User: Which surface does this 70-residue minibinder cover? Its target is a ribosomal protein eL8/eL30/eS12/Gadd45 domain-containing protein from Clostridia.

Target: MENKQKLLSAVSLCRKAGKLIMGFDAVRESVMSGKAWLVLLAADVSDGTAKRMARTCEDITECRRMPLTQLELCGISYKKVGVYSVLDENLANLCSQYLADEKEENE

Starting binder: SEEARRENKRRRLLSNPDILEAATRSFAASVRSAIEKGEATREGMERIISSYETTLEHIASMIRTVLALP

Folding the sequences together gives this model.
């Protein structure tokens, strides 16, 4: 729970810093233009959406599913958004760190 | 190269002040908004302050991470 809350806070910081892209098409563009350091998928995106985004990111940008649902992310997006990208290397590494810690905790 | 690694570290460190500035502007906007809406309650302000404190912890963590790189 603590790492999940920290991840949510880190994603919020990405938005406040102007370094968060939201929405499938906009995220794909950020990946294809080389601006995306990390792509994050909400826990409850469809498998089809996840596969399409993972295919877009293949060999370009790391794509991770996070343990936050679209409802839990509503405070950041203010609408139902399941796909995000992070445009800053430091912030991307920060988010990745909390994702790794969450995985360690569940094992 | 050593010079390339030093320049990359410098570049990563320099992005952190920009992130801090943006976060601080967001904090200031939240405080102002709460006051203007008549919602500057103890609970509301504590939530805004706590969020900013967590943000500062994130930025400190990012700086420490960069400083630990070779």
């Amino acid at each position: 729970m603590e790492n999940k809350q920290k991840l949510l806070s880190a994603v919020s910081l990405c938005r406040k810093a102007g370094k968060l892209i939201m929405g499938f098409d906009a995220v794909r563009e950020s990946v294809m233009s080389g601006k995306a350091w990390l792509v994050l998928l909400a826990a409850d995106v469809s498998d089809g959406t996840a596969k399409r985004m993972a295919r877009t990111c293949e060999d370009i940008t790391e794509c991770r599913r996070m343990p936050l649902t679209q409802l839990e992310l509503c405070g950041i997006s203010y609408k139902k958004v399941g796909v995000y990208s992070v445009l800053d290397e430091n912030l991307a590494n920060l988010c990745s760190q909390y994702l790794a810690d969450e995985k360690e905790e569940n094992e | 190269s050593e010079e390339a690694r030093r320049e990359n570290k410098r570049r990563r460190l320099l992005s952190n002040p920009d992130i801090l500035e943006a976060a601080t502007r967001s904090f200031a906007a939240s405080v102002r908004s709460a006051i203007e809406k008549g919602e500057a309650t103890r609970e509301g302000m504590e939530r805004i302050i706590s969020s900013y404190e967590t943000t500062l912890e994130h930025i400190a963590s990012m700086i420490r991470t960069v400083l630990a790189l070779p």

Advisor: It covers a mostly helical surface, where the target's nonpolar Leu13, Ala17, Leu91 and Leu94 lie beside Lys16, Glu89, Asn90 and Tyr98. The structures here are computed rather than measured, so every effect on binding is a prediction.

User: What does aspartate in place of Thr55 do to the binder?

Advisor: Predicted affinity falls sharply. Thr55, on helix 2, rests against the target's Leu13, while the variant has no reliable pose from which to read a cause.

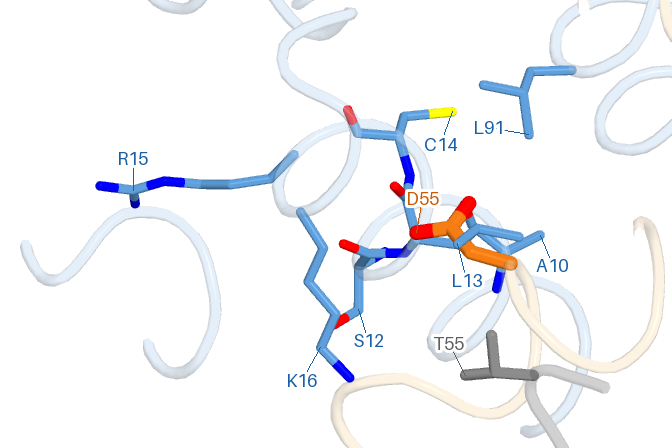
Aspartate (orange) in place of Thr55 (gray), overlaid on the earlier pose, near target Leu13 and Lys16 (blue). These views use one predicted model apiece and draw its polar contacts as dashes; only those that persist from model to model count as bonds in the text.

User: And glutamate in place of Ser26, with tyrosine in place of Ser51?

Advisor: The pair scores far below the start. Ser26 on helix 1 lies against the target's Lys16, which Ser51 on helix 2 only grazes. The variant's placement is uncertain, and neither replacement can be singled out.

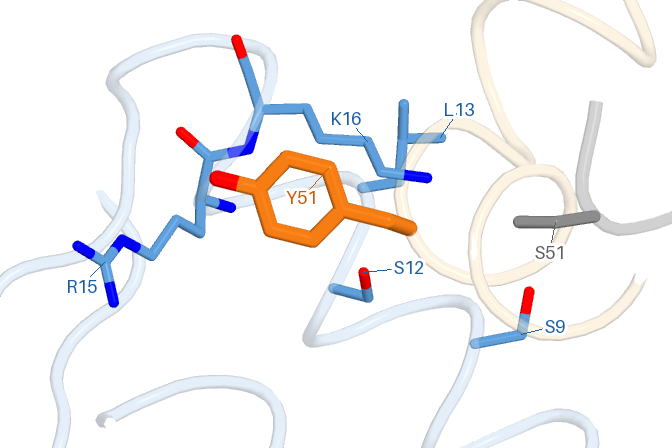
Tyrosine in place of Ser51, overlaid on the earlier pose, near target Leu13 and Lys16.

User: What about methionine in place of Arg12 and tyrosine in place of Ser26?

Advisor: This step is predicted to be strongly deleterious. Arg12, on helix 1, touches the target's Glu89 and hydrogen-bonds to its Asn90. Losing that polar side chain may matter, as may bulk at position 26, but no dependable pose emerges.

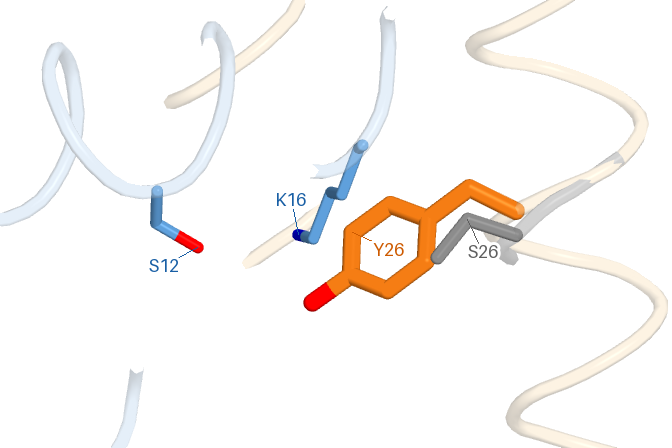
Tyrosine in place of Ser26, overlaid on the earlier pose, near target Ser12 and Lys16.

User: How do leucine in place of Asn16 and aspartate in place of His58 fare?

Advisor: Predicted affinity rises greatly, making this the best design so far. On helix 1, Leu16 settles against the target's Asn90, which asparagine hardly reaches. On helix 2, Asp58 gives up histidine's contacts with target Lys6, Ser9, Ala10 and Leu13, but still touches Leu94 and hydrogen-bonds to Tyr98. Either replacement, or both, could supply the gain.

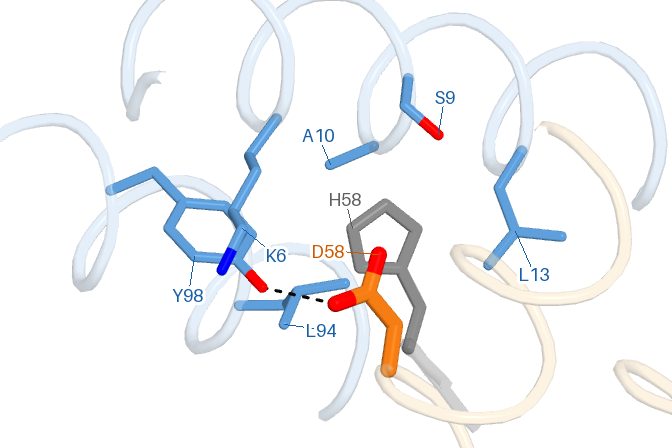
Aspartate in place of His58, near target Ser9, Leu94 and Tyr98.

User: From there, what about leucine in place of Arg12 and glutamate in place of Asp58?

Advisor: Together they are predicted to impair binding severely. Arg12 now forms a salt bridge with the target's Glu89, which leucine cannot do, and the longer glutamate might misalign the hydrogen bond to target Tyr98. Without a trustworthy pose, both ideas remain tentative.

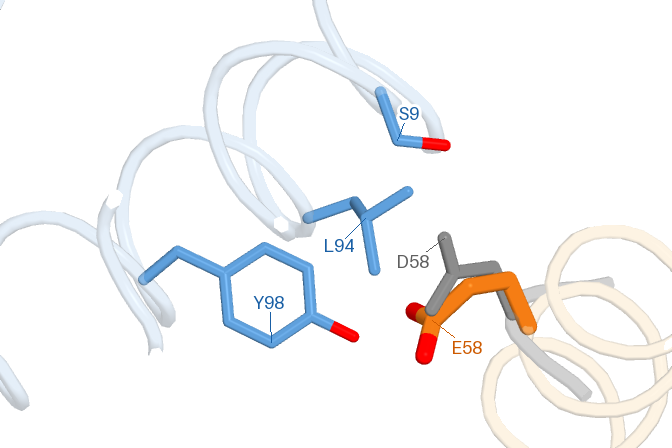
Glutamate in place of Asp58, overlaid on the earlier pose, near target Leu94 and Tyr98.

User: And tryptophan in place of Arg12?

Advisor: It scores far below the best design so far, with no clear pose. An aromatic ring apparently cannot stand in for arginine's charge and hydrogen bonding at the target's Glu89 and Asn90.

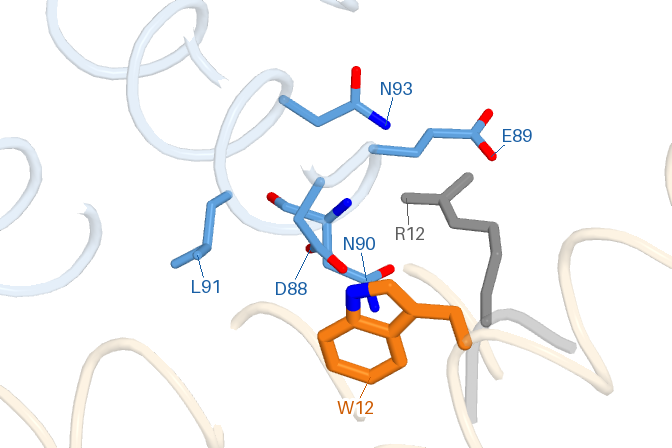
Tryptophan in place of Arg12, overlaid on the earlier pose, near target Glu89 and Asn90.

User: What follows from aspartate in place of Ser15 and serine in place of Leu16?

Advisor: Predicted affinity falls steeply, and the pose becomes uncertain. Ser15, on helix 1, hydrogen-bonds to the target's Asp88 and Asn90. Aspartate might repel Asp88, while the small serine might forfeit leucine's contact with Asn90.

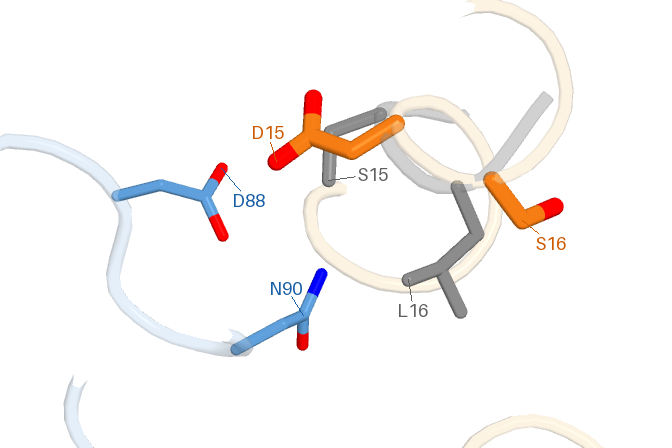
Aspartate in place of Ser15 and serine in place of Leu16, overlaid on the earlier pose, near target Asp88 and Asn90.

User: And alanine in place of Leu16?

Advisor: That is predicted to be highly deleterious. Leucine leans on the target's Asn90, whereas alanine makes no lasting contact, suggesting that a methyl group is too short here.

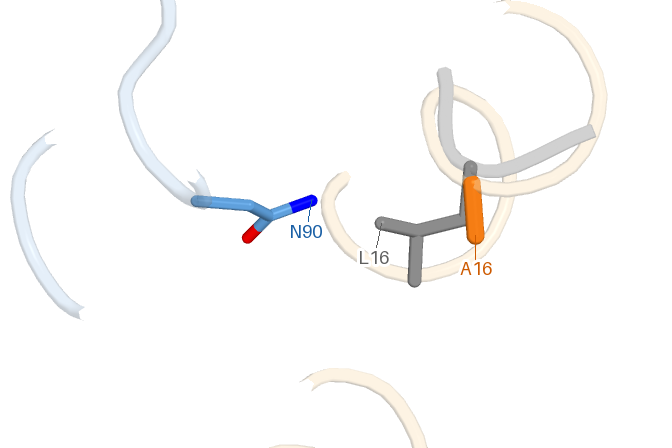
Alanine in place of Leu16, near target Asn90.

User: How about valine in place of Ala23?

Advisor: It scores below the best design so far. On helix 1, alanine just brushes the target's Leu13, while valine meets its Leu13, Lys16 and Ala17. Binder Ser51 also gains a hydrogen bond to Lys16. However, the binder loses Arg12's salt bridge, Ile19's packing against target Leu13 and Asp58's against target Tyr98. The added bulk may shift the whole fit.

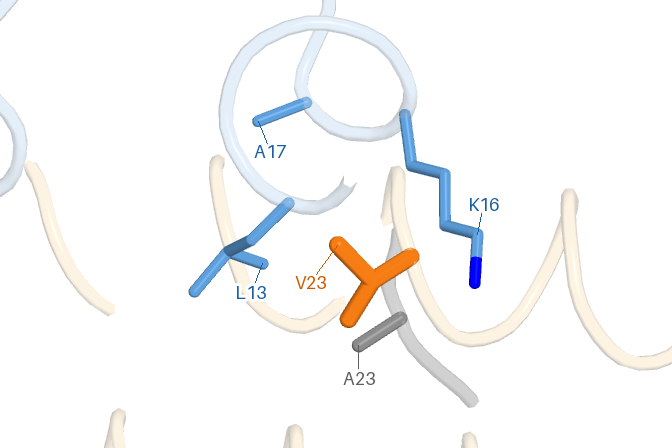
Valine in place of Ala23, near target Leu13, Lys16 and Ala17.

User: What does leucine in place of Arg12 do alone?

Advisor: It is predicted to impair binding greatly. Leucine's side chain cannot reproduce the polar links to the target's Glu89 and Asn90, and no reliable pose remains. This could account for the earlier paired result, leaving glutamate at binder position 58 unresolved.

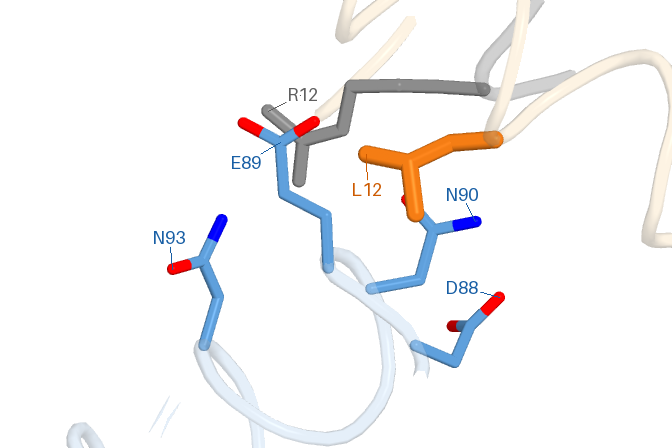
Leucine in place of Arg12, overlaid on the earlier pose, near target Glu89 and Asn90.

User: And tyrosine in place of Ile19?

Advisor: Predicted affinity falls a long way. Ile19, on helix 1, nestles against the target's Leu13 and Leu91. Tyrosine keeps Leu91 but leaves Leu13 and hydrogen-bonds to target Asp88 and Asn90, while binder Ser15 and Leu16 lose their contacts there. The large ring seems to displace its neighbors.

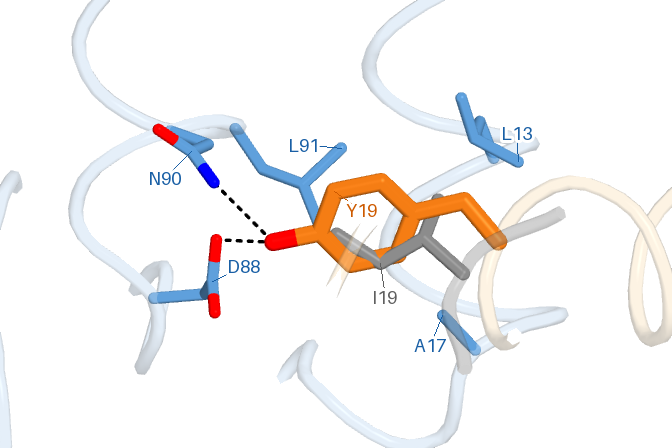
Tyrosine in place of Ile19, near target Asp88, Asn90 and Leu91.

User: What about glutamate in place of both Arg12 and Met62?

Advisor: This step is predicted to be very deleterious. Met62, on helix 2, sits against the target's Asn90, Leu91 and Leu94. The new pose is uncertain, but one acid would probably face those leucines and the other the like-charged target Glu89.

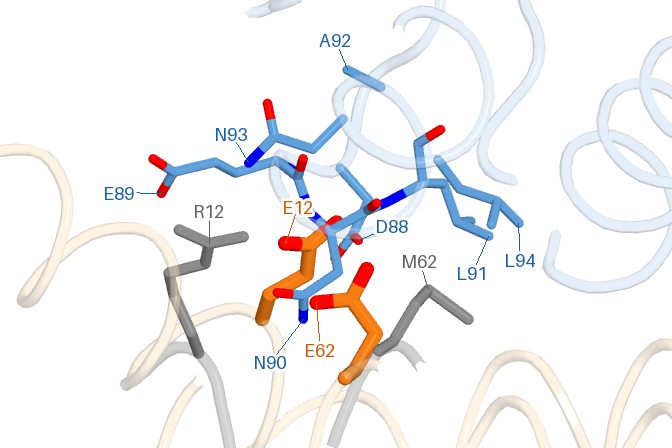
Glutamate in place of Arg12 and Met62, overlaid on the earlier pose, near target Glu89, Leu91 and Leu94.

User: And proline in place of Ile19, with arginine in place of Met62?

Advisor: The pair scores far below the best design so far and cannot be placed reliably. Both original side chains touch the target's Leu91. Proline may distort helix 1, and arginine may bring charge into a nonpolar patch.

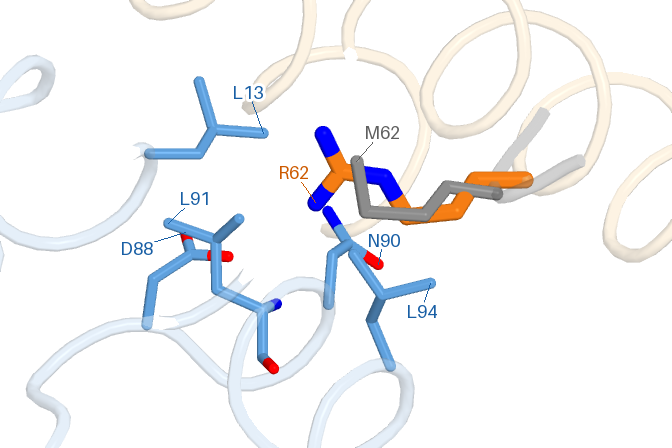
Arginine in place of Met62, overlaid on the earlier pose, near target Leu91 and Leu94.

User: How do valine in place of Pro17 and aspartate in place of Ser51 fare?

Advisor: They are predicted to be beneficial, and both carry forward. Neither proline nor valine at this helix 1 position holds a target contact. Asp51 loses serine's faint touch on target Lys16, and binder Ser15 loses its hydrogen bond to target Asn90. The contacts do not explain the gain, though a more regular helix or longer-range attraction to Lys16 might.

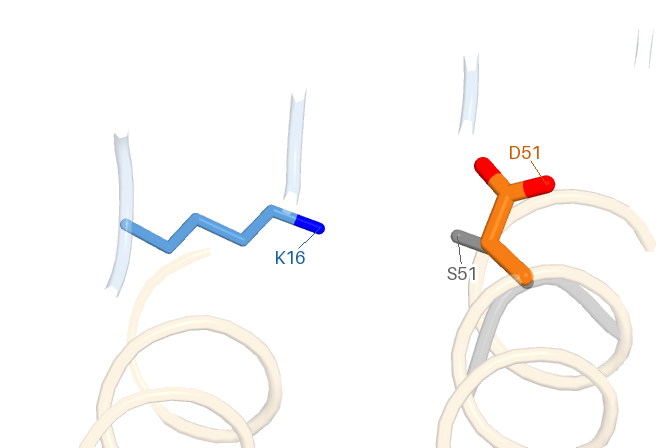
Aspartate in place of Ser51, near target Lys16.

User: On that design, what does aspartate in place of Thr55 do?

Advisor: It is predicted to improve binding and joins the best design so far. Asp55 keeps threonine's contact with the target's Leu13 and adds a salt bridge to its Lys16, while binder Ile19 regains target Ala17. The same replacement scores far below the start in the first step, so its effect appears to depend on one or more of the replacements adopted since.

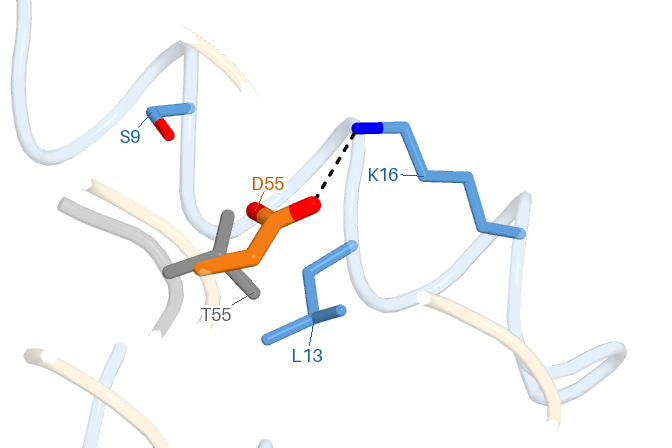
Aspartate in place of Thr55, near target Ser9, Leu13 and Lys16.

User: And proline in place of Glu2?

Advisor: It is predicted to be neutral and is not kept. Neither residue steadily touches the target, and proline is often tolerated at the beginning of a helix.

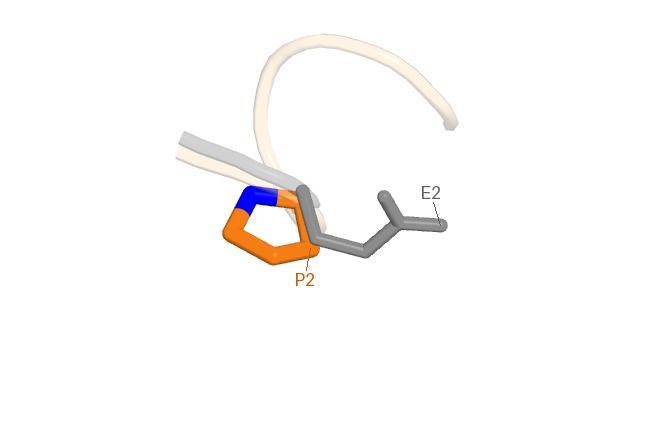
Proline in place of Glu2, with no target residue near enough to draw.

User: What about lysine in place of Ser26?

Advisor: Predicted affinity stays about level, so serine remains. Both residues lie against the target's Lys16, and the flexible lysines may hold their charges apart.

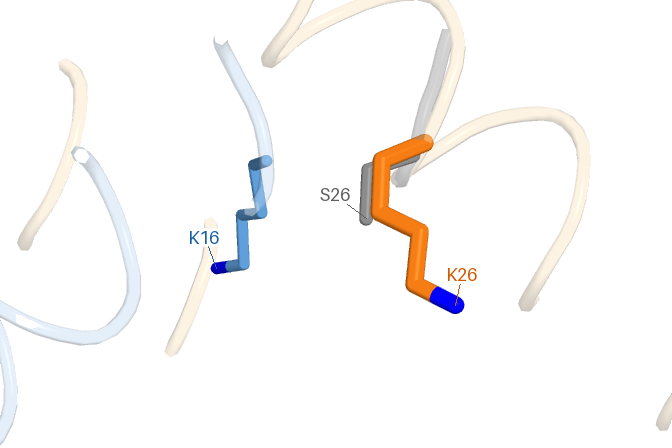
Lysine in place of Ser26, near target Lys16.

User: And serine in place of Asn8, with glutamate in place of Leu16?

Advisor: The pair is predicted to impair binding heavily. On helix 1, Ser8 loses asparagine's glancing contact with the target's Glu89. Glu16 still touches target Asn90 and even adds a hydrogen bond to it. Negative charge near the target's Asp88 and Glu89 may outweigh that bond, though neither replacement is isolated.

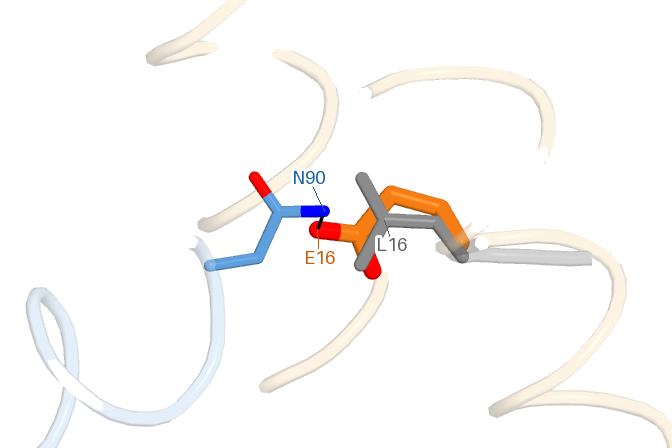
Glutamate in place of Leu16, near target Asn90.

User: Which design is best overall?

Advisor: It carries Leu16, Val17, Asp51, Asp55 and Asp58, scores far above the start and has a confidently predicted interface.

Its sequence: SEEARRENKRRRLLSLVDILEAATRSFAASVRSAIEKGEATREGMERIISDYETDLEDIASMIRTVLALP

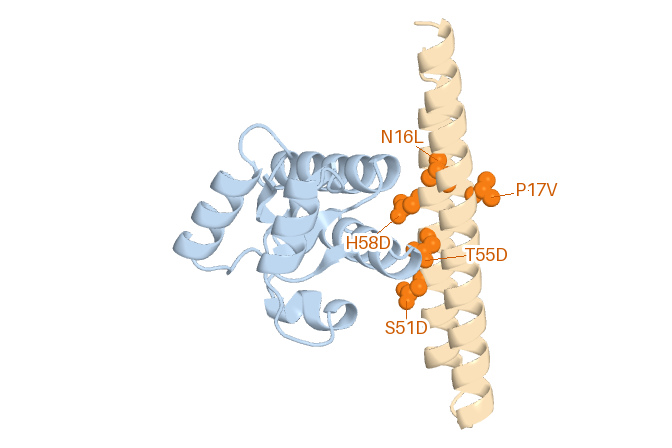
The final complex, with the target pale blue, the binder pale orange and side chains that differ from the start as orange spheres.

User: What does this target want from a binder?

Advisor: The predictions favor nonpolar Ile19 and Met62 over the target's leucines, with matched partners around them. On helix 1, these are a positive Arg12 for target Glu89 and Asn90, a small polar Ser15 for target Asp88, and a Leu16 long enough to reach Asn90. On helix 2, Asp58 hydrogen-bonds to target Tyr98, and Asp55 pairs with target Lys16, although Asp55 is favored only in the later background.

The predictions argue against removing Arg12, shortening Leu16, or adding bulk at binder positions 19 and 23, even when new contacts appear. Less directly, the paired steps warn against acids at binder positions 15 and 16, proline at 19 and either charge at 62.